Designing a minibinder against a DRTGG domain

A histidine stood out on one helix of the target, a DRTGG domain-containing protein, just ahead of two valines and an aspartate. Facing this site was a 92-residue minibinder. Nothing was measured at the bench, so every structure and outcome here was a computed prediction.

The target sequence: MRFPDISSCLECEEYHRGEAYESAVVEYVTAGDLMSEVLVFDKENLLLITALNSEQTLRTAHVVDALGVVLVNGKRPSDAMIKLASEMGISLLSTKKTLFDTCVALHYLISKAECGA

The starting binder: GPPRIVAHQELRDGKRVAIAVGRRPSTGEIIIVRIESEHLEPPDDDLVNYFVKDPARAAQVRALMRRLLDLGDRLQSPEAQRIAEEIFRLAQ

Co-folded model of the target and the binder:
Amino acid sequence: MRFPDISSCLECEEYHRGEAYESAVVEYVTAGDLMSEVLVFDKENLLLITALNSEQTLRTAHVVDALGVVLVNGKRPSDAMIKLASEMGISLLSTKKTLFDTCVALHYLISKAECGA
Amino acid sequence: GPPRIVAHQELRDGKRVAIAVGRRPSTGEIIIVRIESEHLEPPDDDLVNYFVKDPARAAQVRALMRRLLDLGDRLQSPEAQRIAEEIFRLAQ
């Protein structure tokens, strides 16, 4: 799945678009708030879904070479986080959906080639 | 093949902290980050063992990861880069 489809499906607020925003293909998704578990998730073309609204989320995403981060529960990243996402080349989005509902929506997007409106 | 990430976590001053080194596959660039979170797992999980299977090498890697933690704000320094390169050499 690609970021424009993810953003549309999740009704995201977009805070930064990474350079390859439209062309990058998200292949794996990990969701959670424990960054130690993200660090052991050794996959490429990764999207991170989290409620952890922190610069540490971006440091974690950066070191694992994630394509982007979706913040759940309508969380708004700080200006410092947006700047870090820009410097790191990481797409930074937010959705009003809960963590669970976000994961369900993305699962359907993968399974059905699009997310229902 | 060798791991793209090596990580260590421990308890410092009542807070869980992690240090991670990553190698970007496309460029070979080494990225070093410190992560502090009240949401990290308890320190009884030995993250280095997840990445480095040989016990003697894992012990050496833990020592180097602690040296990175001790650098504080100097994780972008040449010294931090040399430490991270040695970590990856040992992790093979």

Each step made substitutions in the baseline, the best binder up to that point.

Step 1. With A7F/V21F in place, the binder was predicted to bind worse. A7, on its first strand, had rested against the target's L39, while V21, on the second, grazed the target's V63. No reliable complex emerged. Two aromatic rings may have crowded the interface, though neither was tested alone.

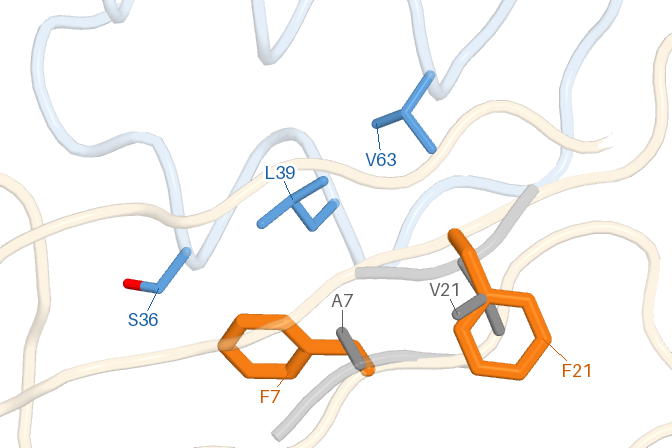
A7F/V21F near target S36, L39 and V63, with old side chains gray, new ones orange and target residues blue. The close-ups each come from a single predicted structure, whose polar contacts are dashed; the text follows the consensus of the predictions, so the two can differ.

Step 2. In the presence of V33L, modelled binding appeared diminished. The binder's third-strand valine had packed against the target's R59 and V63, and with leucine the binder could not be placed convincingly. The longer side chain probably lacked room.

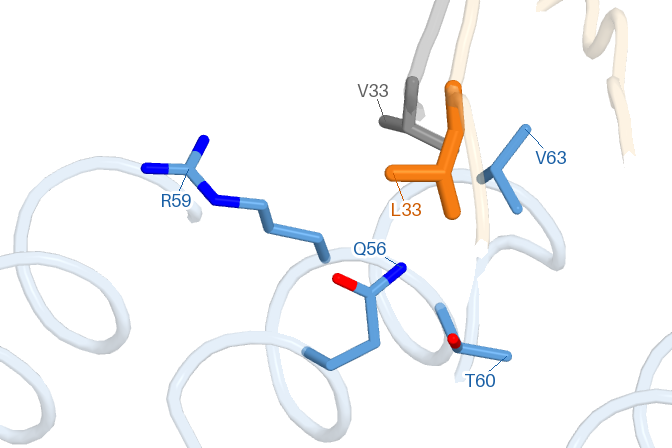
V33L with target Q56, R59, T60 and V63.

Step 3. Relative to the baseline, R24Q/I31V made the predicted interaction stronger. On the second strand, R24 had hydrogen-bonded to the target's H62 and formed a salt bridge with its D65. Glutamine bonded to the H62 backbone and leaned on D65. On the third strand, the smaller valine kept isoleucine's contacts with target H62 and V63. Neither could be credited alone, and both were carried forward.

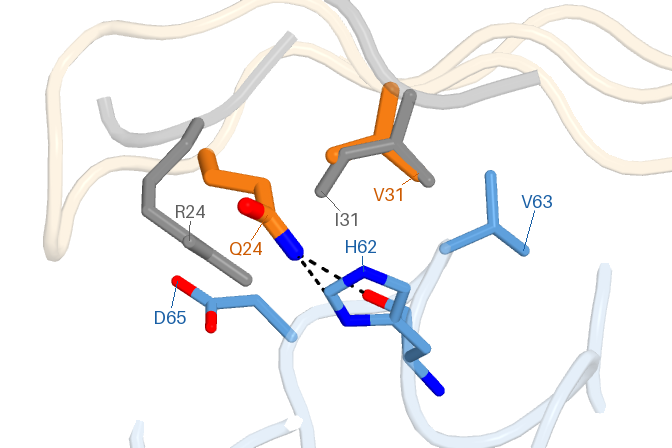
R24Q/I31V beside target H62, V63 and D65.

Step 4. With A20K/E41V in place, computed binding was far weaker than for the baseline. Second-strand A20 had sat against the target's V63, and E41, in a binder loop, had touched target L34 and made a backbone hydrogen bond to S36. No dependable pose remained. Burying a lysine among hydrophobic residues could have been costly, but the valine might also have contributed.

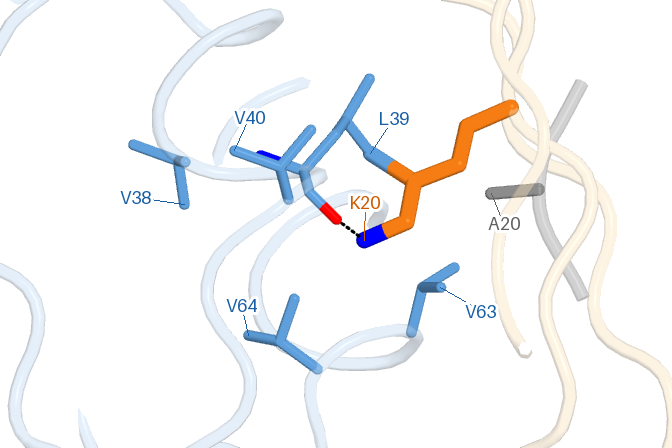
A20K among target V38, L39, V40, V63 and V64.

Step 5. The predicted verdict on V33A was improved binding. Alanine still met the target's R59 and V63, and the binder's H39 gained a backbone-to-backbone hydrogen bond with target M35. Together with the leucine result, this suggested that a small side chain let the strand settle closer. A33 joined the baseline.

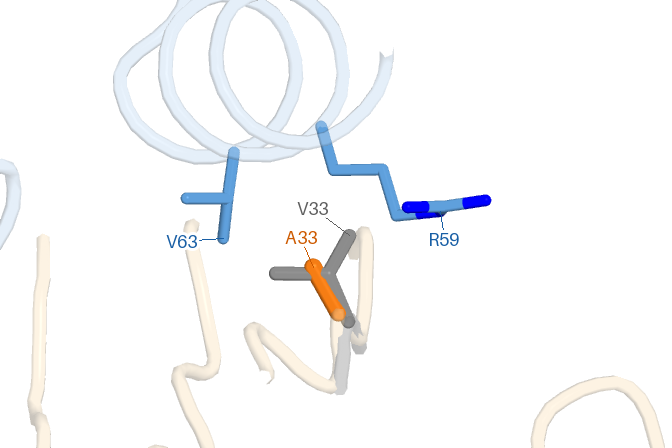
V33A facing target R59 and V63.

Step 6. Carrying R4K, the binder was expected to bind less well. This loop arginine had formed a salt bridge with the target's D42 and hydrogen bonds to the backbone of K43 and V64. Lysine traded all that for a salt bridge with target E44. Charge alone seemed no replacement for arginine's broad, multi-donor tip.

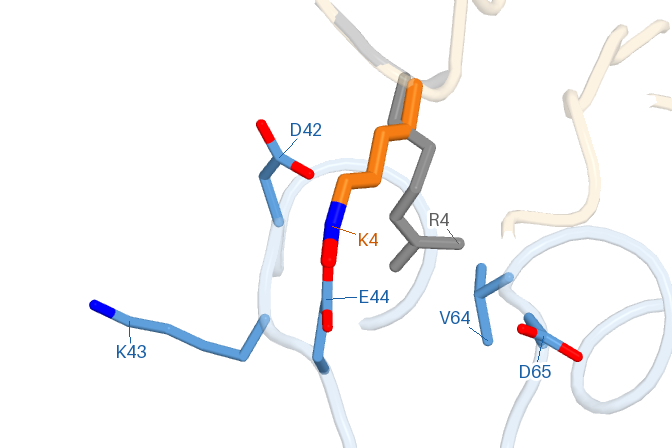
R4K with target D42, K43, E44, V64 and D65.

Step 7. In the presence of S26L, predicted binding was reduced. The binder's loop serine had only brushed the target's D65, and leucine found no lasting partner. So small a change in contacts did not explain the loss.

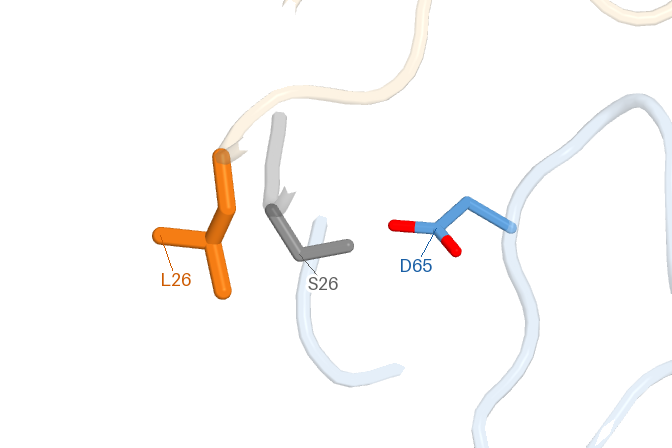
S26L near target D65.

Step 8. Against the baseline, Q24R/Y50R strengthened the modelled interaction. The restored arginine kept the bond to the target's H62 backbone and regained both the other hydrogen bond to H62 and the D65 salt bridge. On the binder's first helix, R50 lay against target V40, as tyrosine had. Binder residues 4 and 5 also gained contacts with target D42, while P25 and I35 lost some packing. Added positive charge plausibly suited this acidic surface, although the two contributions could not be separated. Both were kept.

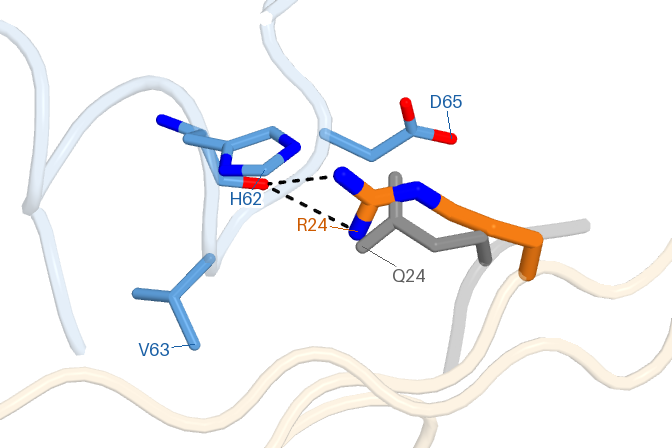
Q24R beside target H62, V63 and D65.

Step 9. With E41S in place, computed binding was stronger than for the baseline. The binder's glutamate had sat near the target's E37, a like charge. Serine removed that pairing, preserved the L34 contact and the backbone bond to target S36, and added a second hydrogen bond to S36. Less repulsion and the extra bond probably both helped, and S41 entered the baseline.

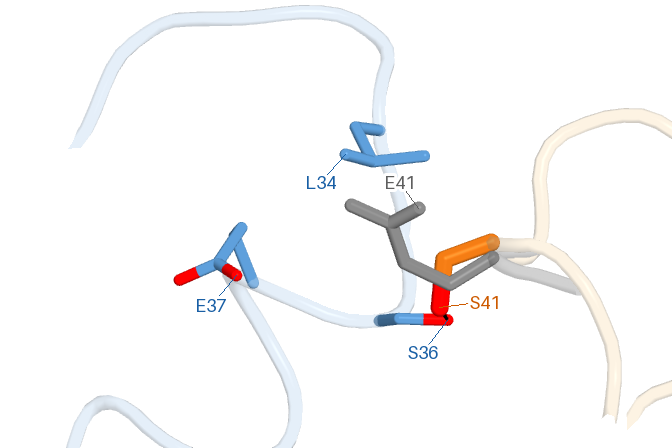
E41S with target L34, S36 and E37.

Step 10. For I5L/I35T, the predicted verdict was sharply reduced binding. First-strand I5 had packed against the target's D42 and V64, while third-strand I35 skimmed its L39, Q56, R59 and T60. The model no longer settled on a complex. Altered shape at position 5 or added polarity at 35 could have been responsible.

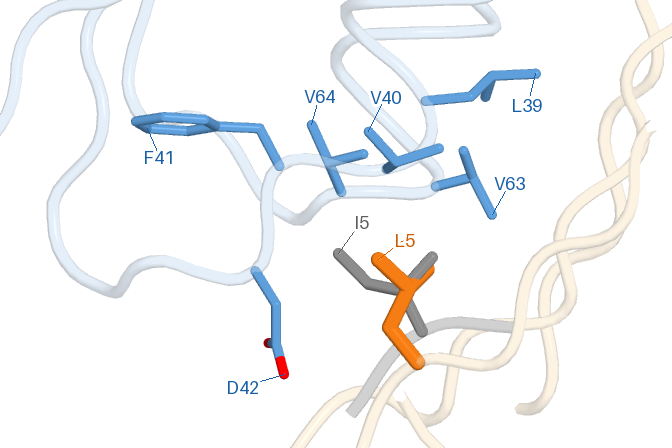
I5L among target L39, V40, F41, D42, V63 and V64.

Step 11. With L40F/S41G, the binder was predicted to bind far worse. In the binder's loop, phenylalanine extended leucine's contact with target M35 to S36 and L39. Glycine kept the backbone bond to S36 but lost serine's other bond and the L34 contact, and the binder's Q9 also let go of S36. The ring's wider reach was evidently not enough, though which substitution did the harm remained open.

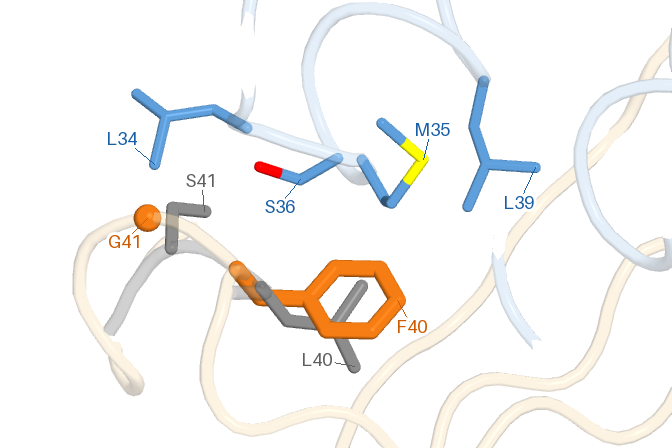
L40F/S41G with target L34, M35, S36 and L39.

Step 12. In the presence of R24K, modelled binding appeared essentially unaffected, and the baseline stood. Lysine still lay against the target's D65, but gave up the salt bridge and the hydrogen bonds to H62 and V63, while the binder's P25 picked up target E44. Those bonds seemed dispensable, perhaps because a long, positive side chain remained.

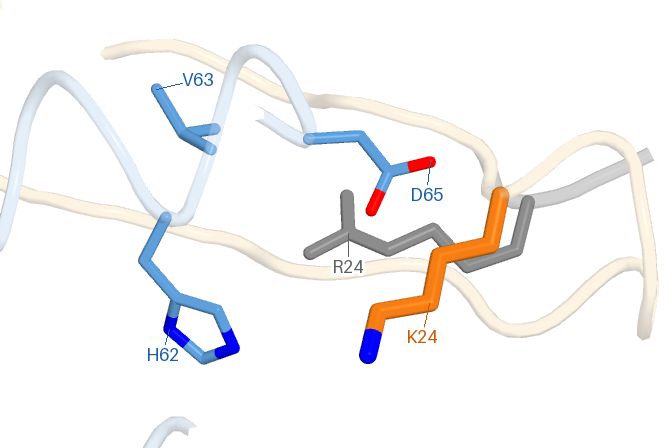
R24K beside target H62, V63 and D65.

Step 13. Relative to the baseline, A7K made the predicted interaction much weaker. Alanine had by now only grazed the target's L39, whereas lysine packed against it and bonded to the S36 backbone. However, the binder's R4 and I5 lost contacts with target D42 and E44. The larger residue may have pushed that end of the strand away, consistent with step 1.

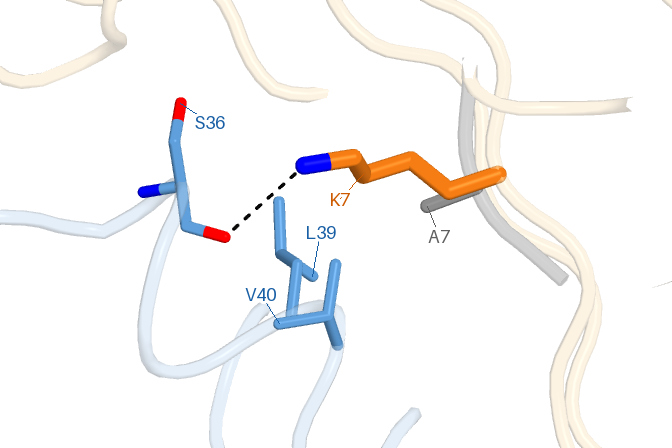
A7K near target S36, L39 and V40.

Step 14. With H39N in place, computed binding about matched the baseline, so histidine stayed. In this binder loop, both residues touched the target's L52 and made the backbone hydrogen bond to its M35, which needed no particular side chain.

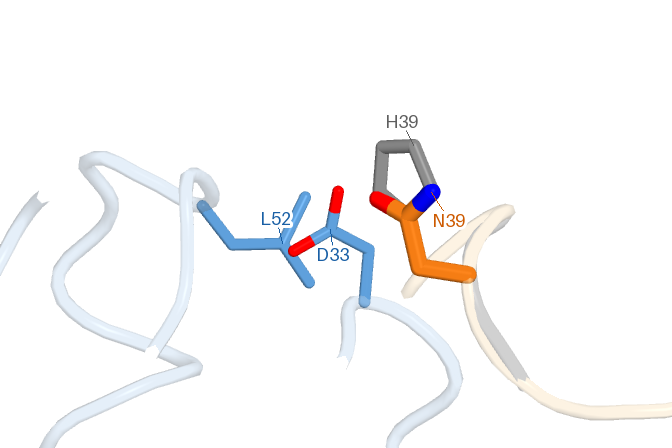
H39N with target D33 and L52.

Step 15. The modelled verdict on I5Y/L47E was a large drop in binding. The binder's I5 had fitted against target D42 and V64, and its first-helix L47 against target S36 and V40. No credible arrangement was found. Tyrosine may have fitted poorly, or glutamate may have been unwelcome on a hydrophobic contact.

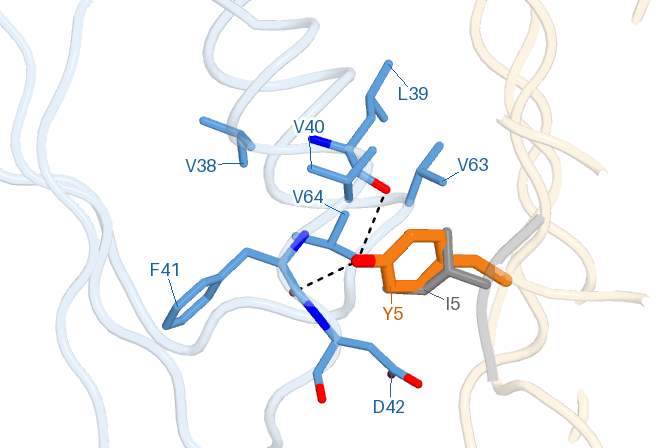
I5Y among target V38, L39, V40, F41, D42, V63 and V64.

Step 16. Bearing R24S/S41N, the binder was expected to bind worse. Serine at 24 lost arginine's bonds and hardly reached the target's D65. Asparagine at 41 kept the backbone bond to target S36 and gained a hydrogen bond to E37, but lost the second S36 bond and the L34 contact. Losses at either position could have mattered.

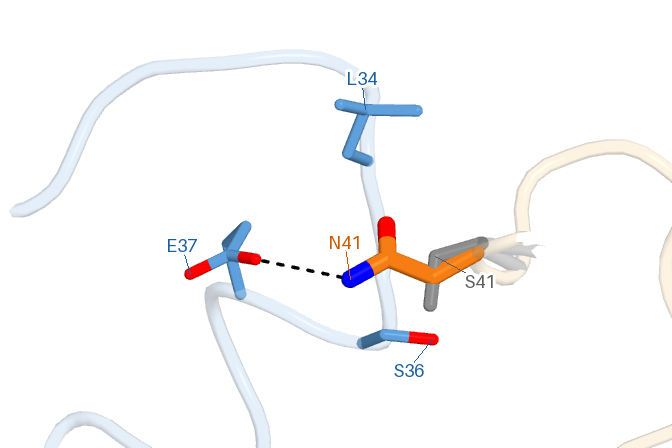
S41N with target L34, S36 and E37.

Step 17. In the presence of R24N/V31T, predicted binding appeared greatly diminished. Asparagine made only glancing contact with the target's D65. Threonine retained valine's contacts with target H62 and V63 but brought a hydroxyl to them, and the binder's R4 and I5 each lost a contact with target D42. A short, neutral residue at 24, polarity at 31, or both may have been the cause.

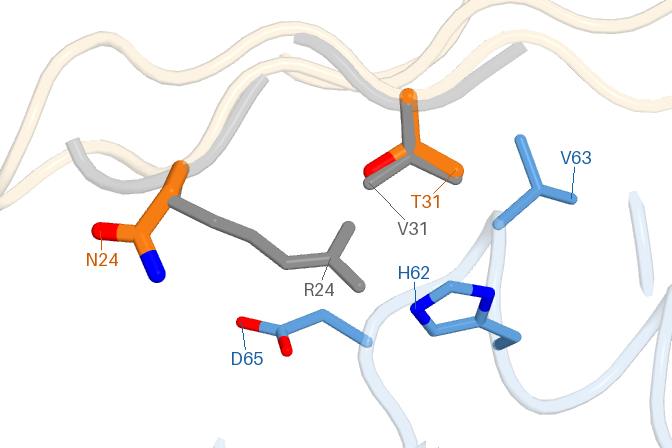
R24N/V31T beside target H62, V63 and D65.

The best design was the one from step 9, which carried I31V/V33A/E41S/Y50R and was predicted to bind far better than the start. In its confidently modelled interface, R50 also formed a salt bridge with the target's E37.

The final binder: GPPRIVAHQELRDGKRVAIAVGRRPSTGEIVIARIESEHLSPPDDDLVNRFVKDPARAAQVRALMRRLLDLGDRLQSPEAQRIAEEIFRLAQ

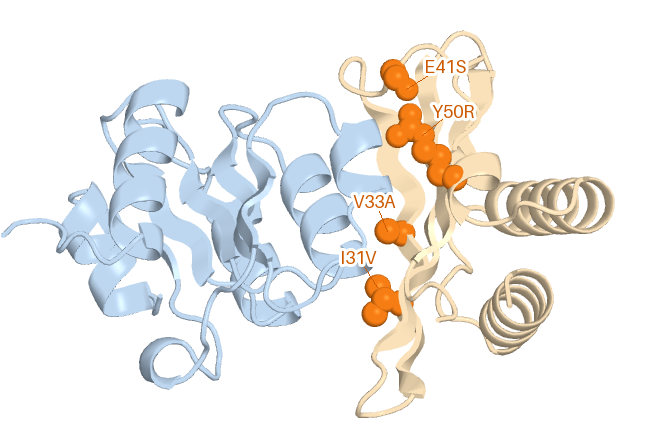
The whole final complex, with the target pale blue, the binder pale orange and side chains that differ from the start as orange spheres.

What, then, did this target want? Against its L39, V63 and V64, the predictions favored compact, nonpolar binder residues: alanine at 7, 20 and 33, valine at 31 and isoleucine at 5. Binder L47 and F51 covered target V40, and L40 met M35. Around the acidic rim, they favored arginine at 4 for target D42, arginine or lysine at 24 for D65, and serine at 41 beside S36 and E37. Arginine at 50 fitted that pattern, while position 39 accepted histidine or asparagine.

The predictions argued against enlarging positions 7 and 33, placing leucine at 26, swapping R4 for lysine, or leaving glutamate at 41. Paired substitutions warned, less conclusively, against replacing I5, putting short residues at 24, or adding polar groups to the hydrophobic contacts.